# Interface replacements in an antibody Fv against a Pseudomonas DUF3509 protein

The target was a DUF3509 domain-containing protein from Pseudomonas.

Target sequence: MYLSHKLMDKYISRFTKETGCQLELERGPTGICFKAISTEGQCLGQRHLSTSQLGNGVLVQAVMLDFIAQVKRLQELGGKTVTTGSHSLRDDSGAAPRH

Starting Fv, numbered sequentially along each chain: VH: QVQLVQSGAEVKKPGASVKVSCKASGYDFTRYRMHWVRQAPGQGLEWMGYINGLSGRTNYHQNFKDRVTMTRDTSISTAYMELSRLRSDDTAVYYCARGSLGWSSYDFFEPWGQGTTVTVSS VL: DIVMSQSPSSLSASVGDRVTITCKSSQSLQLFNFGDNPLAWYQQKPGKSPKLLIYWASTRASGVPDRFSGSGSGTDFTLTISSLQPEDFATYYCQQAYYTYTFGQGTKLEIK

The predicted pose of the binder on its target:
């Protein structure tokens, strides 16, 4: 399965529908960083996919679904995601890739 | 109707700062990036950076990183670009332009503001 | 930055002519291993702001006449005006959105 901008837009829309968050994409020289931005403007977490990983639509789908689930878990806990706290997810600073 | 209206022309001396405003109407300001692009007299278009309308997060081109500050006020749907330590080669028309929805990495610019002429001379 | 090179720098043509403007990038703009090229074309008339004509290399923006078409992929892109009209007198810019945002130097179209 090849990723296209139309398929990517579909995943982005699903992310927003499922989580209520804006998914902000930042392209760099090595790939894309995906950041979940709450309605208050706070970053709840991020994922990075390299250029080669973006060519794998099955991997992209799996990463997006995992990211949705993670954000939903944080929202259900009611905890402040700007906590200072812990978390593999307290990950504005770049957690290890999950794939 | 989607519209971007910019502040008026400015004349500045070298070493000063300028702050250009861009008021958006006709769409949800917080769902889009706002880009700033300048055009020196007789020259092409130069991308300066963007601000995310919701989060206020910015991305600056390296050439402007040390001198530019982009901000926004969501309550009045307005973006701002401030350029400091002006020099004569900063003389240009400065445009704001709306990018794609703020969750895309691939922005194309539509619409554009009318432009703000900034003249830097002693 | 990705350098975008347009040719010609200027040209003169008559109403009704077919006009072709080219844009070449310093590296491939192709995304996702296949298909997508984040390349746009803008029209700018003297004293006015740019107007989006084409995005994703070949998709016409809303309200843009069908005489404007875009094509190309990878490093080589083309804007075609199939039957030039008097209102098409302008400067045309290509723009990449692959990494950062850079514009071609522009092509000034003058009508004879």
């Amino acid at each position: 399965m090849y990723l296209s901008h139309k398929l990517m837009d579909k995943y982005i829309s699903r992310f927003t529908k499922e989580t209520g968050c804006q998914l902000e994409l930042e392209r760099g020289p090595t790939g894309i960083c995906f950041k979940a931005i709450s309605t208050e403007g706070q970053c709840l977490g991020q994922r990075h996919l390299s250029t080669s990983q973006l060519g794998n639509g099955v991997l992209v789908q799996a990463v997006m679904l995992d990211f949705i689930a993670q954000v939903k878990r944080l929202q259900e806990l009611g905890g402040k995601t700007v906590t200072t706290g812990s978390h593999s997810l307290r990950d504005d600073s770049g957690a290890a890739p999950r794939h | 109707q989607v519209q971007l209206v910019q502040s008026g022309a400015e004349v500045k001396k070298p070493g000063a700062s300028v702050k250009v405003s861009c008021k958006a109407s006709g769409y949800d300001f917080t769902r889009y990036r706002m880009h700033w692009v300048r055009q020196a007299p007789g020259q092409g278009l130069e991308w300066m950076g963007y601000i995310n309308g919701l989060s206020g997060r910015t991305n600056y081109h390296q050439n402007f990183k040390d001198r530019v500050t982009m901000t926004r006020d969501t309550s009045i749907s307005t973006a701002y670009m401030e350029l400091s330590r002006l020099r004569s080669d900063d003389t240009a028309v400065y445009y704001c332009a709306r990018g794609s929805l703020g969750w895309s990495s691939y922005d194309f610019f539509e619409p554009w503001g009318q432009g703000t002429t900034v003249t830097v001379s002693s | 930055d990705i350098v975008m090179s347009q040719s010609p720098s200027s040209l003169s043509a008559s109403v009704g002519d077919r006009v072709t403007i080219t844009c070449k990038s310093s590296q491939s703009l192709q995304l996702f291993n296949f298909g997508d090229n984040p390349l746009a074309w803008y029209q700018q008339k003297p004293g006015k702001s740019p107007k989006l004509l084409i995005y994703w290399a070949s998709t016409r923006a809303s309200g843009v006449p069908d005489r404007f078409s875009g094509s190309g992929s990878g490093t080589d892109f083309t804007l075609t005006i199939s039957s030039l009209q008097p209102e098409d007198f302008a400067t045309y810019y290509c723009q990449q959105a692959y990494y950062t945002y850079t514009f071609g130097q522009g092509t000034k179209l003058e009508i004879k």

All structures and effects on binding described here were computed rather than measured.

## The VH loops and VL CDR-L3 along the target strands

Variant 1 combined VH S55I and VH R57N. The serine had grazed target E24, I37 and G41, while the arginine formed a salt bridge with target E24 and lay against K35. Predicted affinity was far lower than for the starting design. No reliable pose emerged, so lost charge pairing and crowding by isoleucine were only possible explanations.

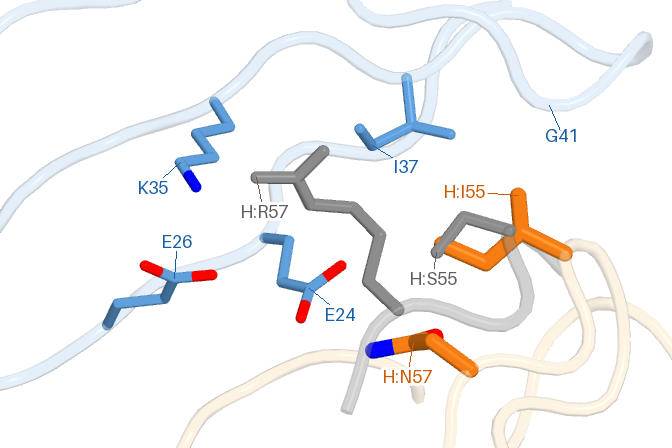
VH R57N and S55I with target E24, E26, K35, I37 and G41, showing old side chains in gray, new ones in orange and target residues in blue. Throughout, dashed lines are the polar contacts of just the one model drawn; the discussion ignores those that don't recur across predictions.

Variant 2 carried VH L54I and VH S105R. The leucine had rested on target Q22 and I37, and the serine on target L25. The pair was predicted to be deleterious. The modelled complex was too uncertain to show whether altered branching or the long, charged arginine was responsible.

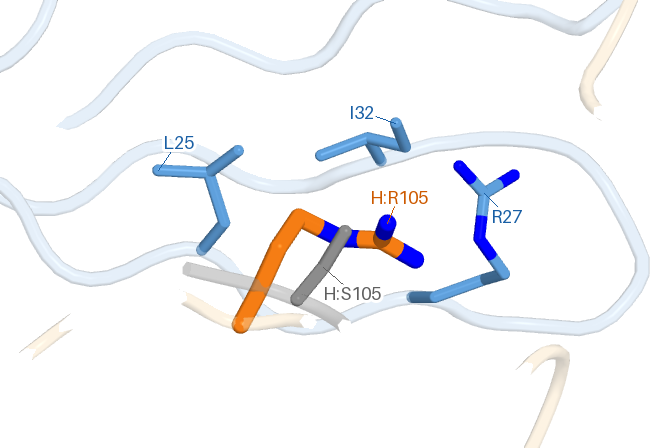
VH S105R with target L25, R27 and I32.

Variant 3 introduced VL Y98Q and VL Y99E. The first tyrosine had only brushed target R27, whereas the second lay along target R27, G28 and P29. The change was predicted to be neutral, and the starting design remained the running best. VL E99 found no stable partner, but new packing by VH W103 and VL F32 against target M8 may have compensated.

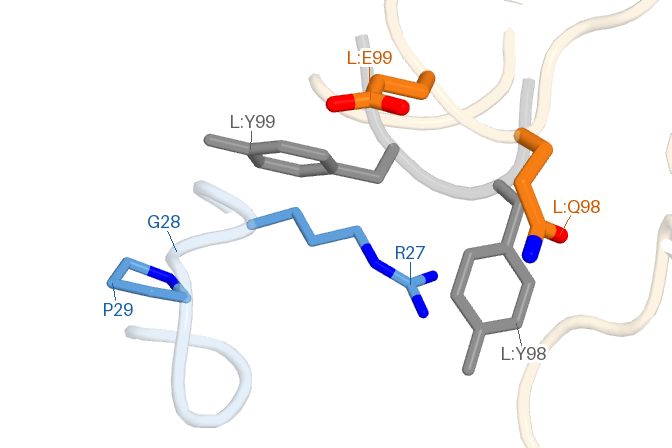
VL Y99E and Y98Q with target R27, G28 and P29.

Variant 4 paired VH S104T with VH Y106S in CDR-H3. The serine had scarcely reached target L25, and the tyrosine had packed against and hydrogen-bonded to target R27. This variant came out ahead in the prediction and became the running best. VH S106 gave up the tyrosine's contacts, but VH T104 met helical target residues D9 and I12, and VH R33 gained a salt bridge with target E24. Threonine's extra methyl group plausibly suited that helix, although neither replacement was tested alone.

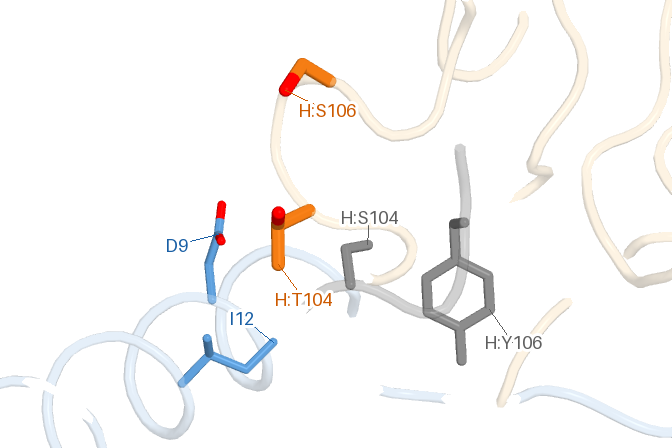
VH S104T and Y106S with target D9 and I12, the old binder superimposed on the new pose.

## CDR-H3 and the surrounding loops

Variant 5 comprised VH L101K and VL F32Y. The leucine had contacted target Q22 and E24 and bonded to the L25 backbone, while the phenylalanine touched target L3, S4, I32 and L54. Predicted affinity increased, and both replacements were kept. VL Y32 retained those neighbors and added target H5 and M8. VH K101 left the interface, while VH W103 gained packing on target L23, E24 and I37. Broader aromatic packing may have outweighed the contacts lost around target Q22.

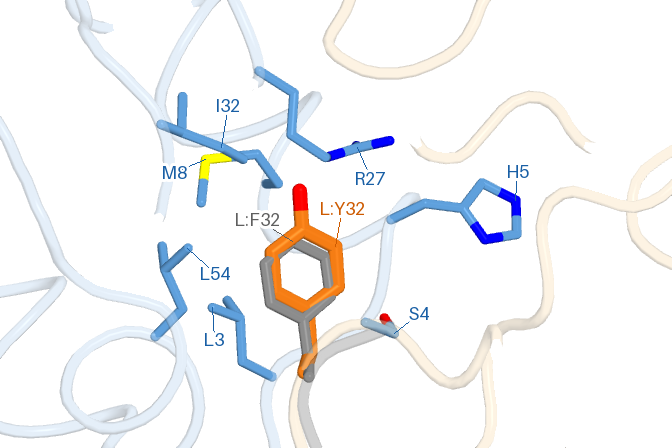
VL F32Y with target L3, S4, H5, M8, I32 and L54.

Variant 6 combined VH R57S and VL T100Y. The arginine now formed salt bridges with target E24 and E26, and the threonine had no persistent contact. Predicted affinity was essentially unchanged, and the pair was not adopted. VH S57 only skimmed target E26, and VL Y100 found no partner. Relief of the arginine's repulsion from target K35 may have offset the lost salt bridges.

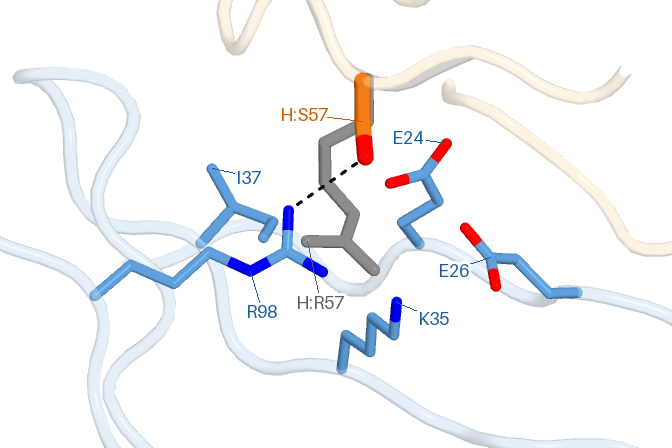
VH R57S with target E24, E26, K35 and I37.

Variant 7 joined VH W103G to VL T100Y. The tryptophan had covered target Q22, L23, E24 and I37 and bonded to the L25 backbone, while the threonine was unengaged. The variant came out level in the prediction, so the running best stood. Glycine preserved the backbone bond, and VH T30, N52 and L54 regained contact with target Q22, suggesting that neighboring loops could make up for the missing ring.

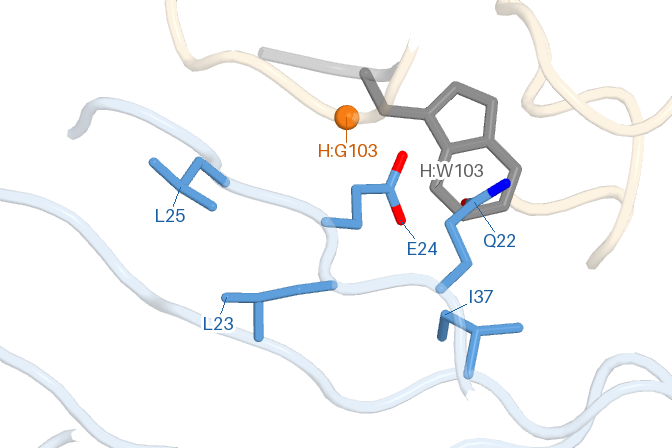
VH W103G with target Q22, L23, E24, L25 and I37.

Variant 8 contained VH R31N, VL Y98L and VL T100Y. The arginine had hydrogen-bonded to target Q22, the tyrosine had engaged target R27 through packing and a backbone bond, and the threonine had no partner. The set was predicted to be beneficial and was carried forward. VL L98 kept the backbone bond, while the other new residues made no lasting contact. The pose shifted, returning VH T30, N52 and L54 to target Q22, but the replaced residues' own contacts did not explain the gain.

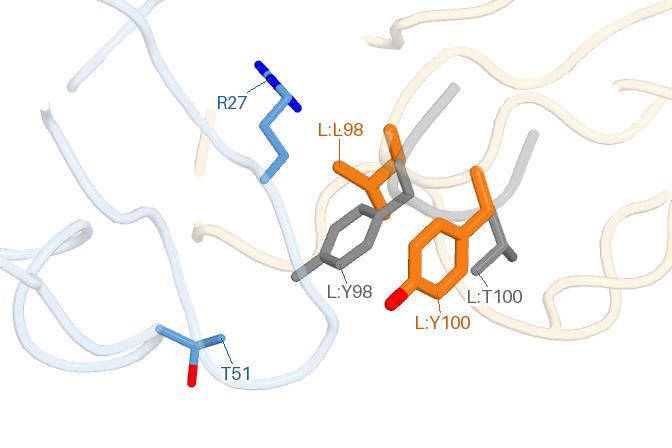
VL Y98L and T100Y with target R27 and T51.

Variant 9 introduced VH G102E and VH W103G. The glycine had lightly touched target Q22, L23 and E24, and the tryptophan now lay against target I12 and Q22. Predicted affinity was higher, making this the running best. VH E102 packed against target Q22, VH G103 bonded backbone to backbone with target L23, and VH S105 reached the backbone of target H5. A small, flexible residue at VH 103 may have let the loop settle against the strand, although W103G had brought no net predicted gain in variant 7.

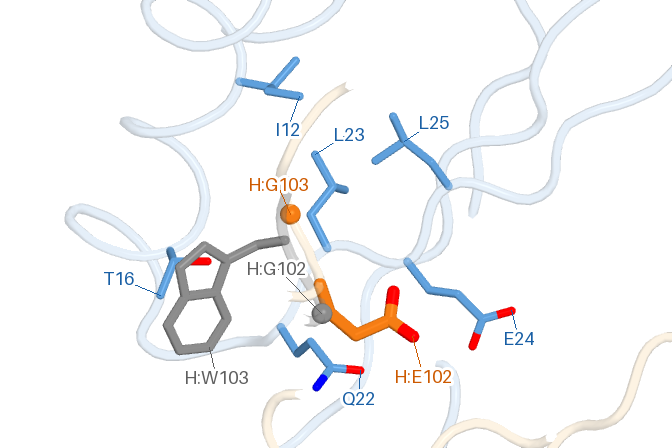
VH W103G and G102E with target I12, Q22, L23 and E24.

## CDR-H2 at the acidic patch and the VL loops near the helices

Variant 10 carried VH R57S and VL N33L. The arginine had paired with target E24 and E26, while the asparagine sat at the fringe of target Y2, L3 and G55. Predicted affinity decreased. VL L33 packed against target Y2 and L54, but VH S57 was disengaged and VH G103 lost its bond to target L23. Because R57S had been tolerated in variant 6, either the leucine was disruptive or the salt bridges probably mattered more in this background.

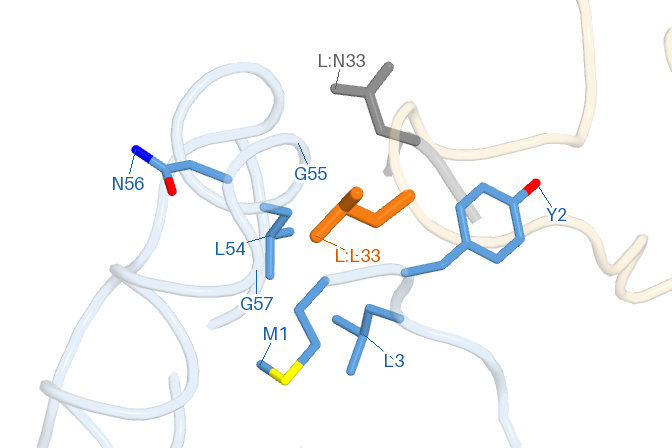
VL N33L with target Y2, L3, L54 and G55.

Variant 11 combined VH R57K, VL W56Y and VL L98I. The arginine had bridged target E24 and E26, the tryptophan had lain against target H5, and the leucine had grazed target R27. It came out behind in the prediction. VL Y56 still met target H5, and the VL I98 backbone bonded to target R27. VH K57 formed no salt bridge yet stayed near target K35, so it may have kept the repulsion without the attraction.

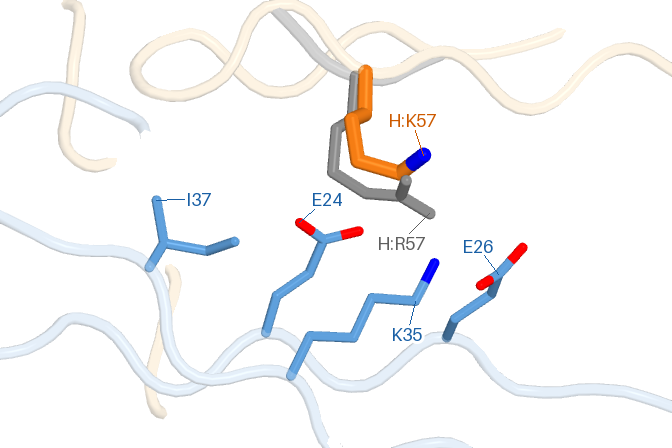
VH R57K with target E24, E26, K35 and I37.

Variant 12 introduced VL L31Q and VL N33S. The leucine had rested on target T51, and the asparagine had marginal contact with target Y2, L3 and G55. The pair was predicted to be neutral and was not retained. VL Q31 let go of target T51 and VL S33 only brushed target L3, suggesting that the leucine's packing contributed little.

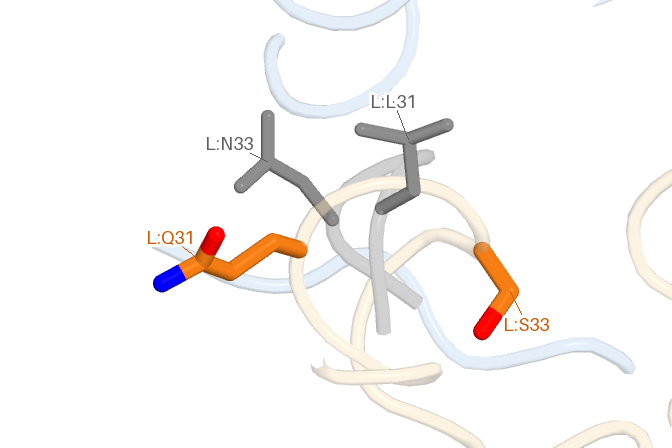
VL N33S and L31Q, the old binder superimposed on the new pose, with no target residue near enough to draw.

Variant 13 paired VL N33L with VL Y100L. The asparagine had skirted target Y2, L3 and G55, while the tyrosine had by now settled on target P29. Predicted affinity fell sharply. VL L33 touched target G55, VL L100 had no steady contact, and CDR-H2 lost some packing on target I37 and G41. Aromatic rings stack well on proline, so losing that pairing may have compounded any cost of the leucine at VL 33.

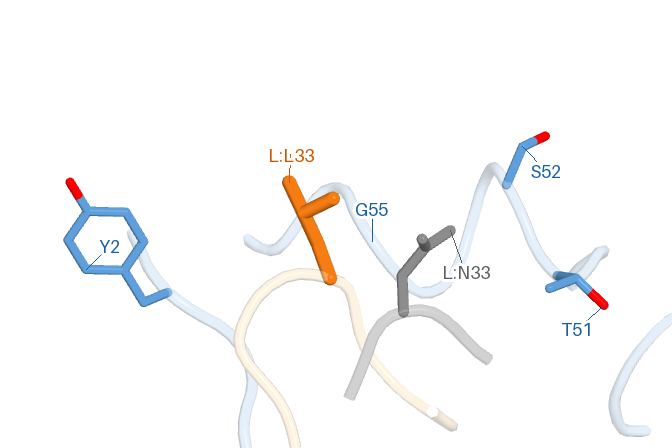
VL N33L with target Y2, T51, S52 and G55.

Variant 14 comprised VH S55N and VH D107S. The serine had fitted against target I37 and G41, and the aspartate had just reached target R27. These replacements were predicted to be strongly deleterious. VH N55 made only glancing contacts, VH S107 made no stable one, and VH T30 and L54 lost their contacts with target Q22. Limited room at VH 55 would also fit variant 1, although removing a negative charge near target R27 could have contributed.

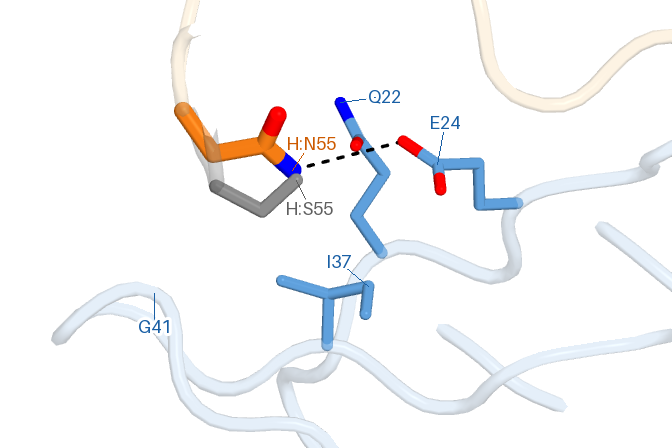
VH S55N with target Q22, E24, I37 and G41.

Variant 15 carried VL L31S and VL Y32D. The leucine had touched target T51, while the tyrosine nestled among target R27, G31, I32, T51 and L54 and hydrogen-bonded to the G28 backbone. The variant came out far behind in the prediction. VL D32 formed a salt bridge with target R27, and VL S31 barely reached target Y2 and T51. The charge pair apparently could not replace a ring filling this partly hydrophobic site.

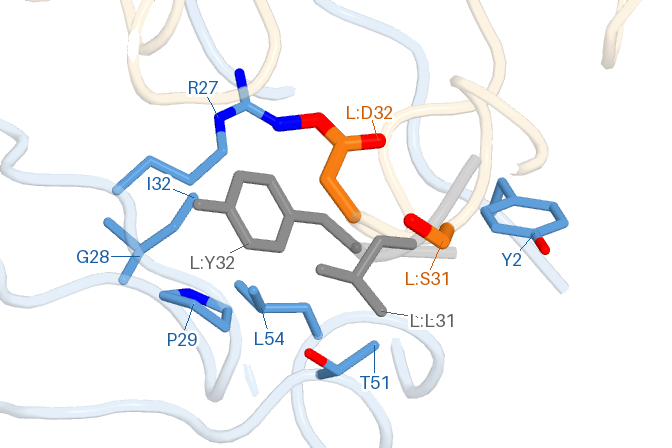
VL Y32D and L31S with target Y2, R27, G28, I32, T51 and L54.

## Backbone contacts along the target strand

Variant 16 combined VH R33L and VL N33I. The arginine had hydrogen-bonded to the backbone of target L25, and the asparagine had bordered target Y2, L3 and G55. Predicted affinity was lower. VL I33 reached target M8, but VH L33 lost contact and VH G103 no longer bonded to target L23. A leucine side chain cannot donate a hydrogen bond, which may explain the result, though every variant with a hydrophobic residue at VL 33 had fallen behind in the prediction.

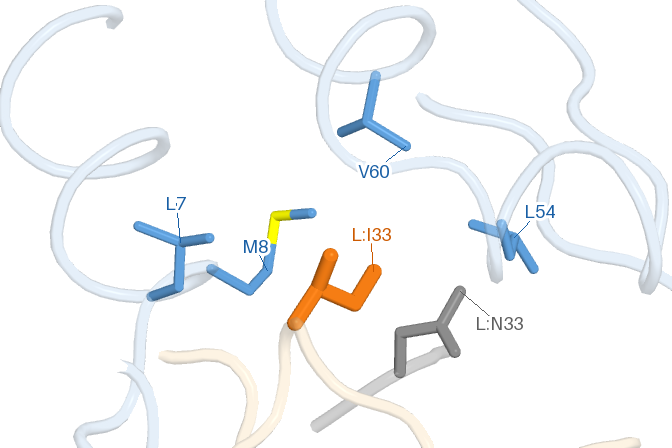
VL N33I with target L7, M8, L54 and V60, the old binder superimposed on the new pose.

Variant 17 contained VH G103F, VL W56S and VL L98D. The glycine had bonded to the backbone of target L23, the tryptophan had covered target H5, and the leucine had grazed target R27. Predicted affinity decreased greatly. VH F103 packed against target Q22 and E24 and moved its backbone bond to L25, while VH R57 lost its salt bridges. VL S56 fell short of target H5, and VL D98 stayed peripheral. Both the rearranged strand contacts and the lost tryptophan packing were plausible causes.

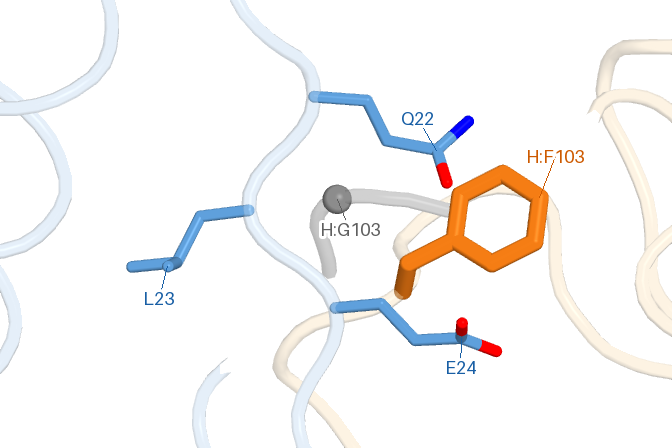
VH G103F with target Q22, L23 and E24, the old binder superimposed on the new pose.

## The whole interface

Variant 9 was the best design overall, with a confidently modelled interface and far higher predicted affinity than the start. It carried VH R31N, L101K, G102E, W103G, S104T and Y106S, together with VL F32Y, Y98L and T100Y.

Final sequence: VH: QVQLVQSGAEVKKPGASVKVSCKASGYDFTNYRMHWVRQAPGQGLEWMGYINGLSGRTNYHQNFKDRVTMTRDTSISTAYMELSRLRSDDTAVYYCARGSKEGTSSDFFEPWGQGTTVTVSS VL: DIVMSQSPSSLSASVGDRVTITCKSSQSLQLYNFGDNPLAWYQQKPGKSPKLLIYWASTRASGVPDRFSGSGSGTDFTLTISSLQPEDFATYYCQQALYYYTFGQGTKLEIK

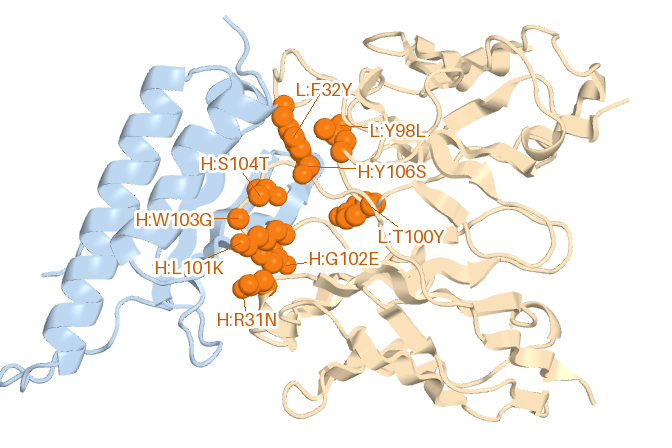
The final complex, with the target in pale blue, the binder in pale orange and side chains that differ from the start as orange spheres.

The predictions favored a binder that engaged the target strand from Q22 to G28 through polar contacts. Arginine at VH 33 bonded to the strand's backbone, asparagine at VH 52 to target Q22 and E24, and arginine at VH 57 paired with target E24 and E26. Leucine at VH 54 and a small serine at VH 55 suited target I37 and G41. In CDR-H3, the favored combination placed VH E102 and G103 against the strand and VH S105 within hydrogen-bonding reach of target H5, D9 and R27.

On the VL side, the predictions favored aromatic side chains: VL Y32 among target R27, I32 and L54, VL W56 on target H5, and VL Y100 on target P29. VL D36 added hydrogen bonds to target H5 but was never varied, while VL 31 and 99 appeared more tolerant.

The predictions argued against larger residues at VH 55, lysine at VH 57, leucine at VH 33, hydrophobic residues at VL 33, and removing the rings at VL 32, 56 or 100. Because replacements were always made in groups, each of these single-position preferences remains an inference.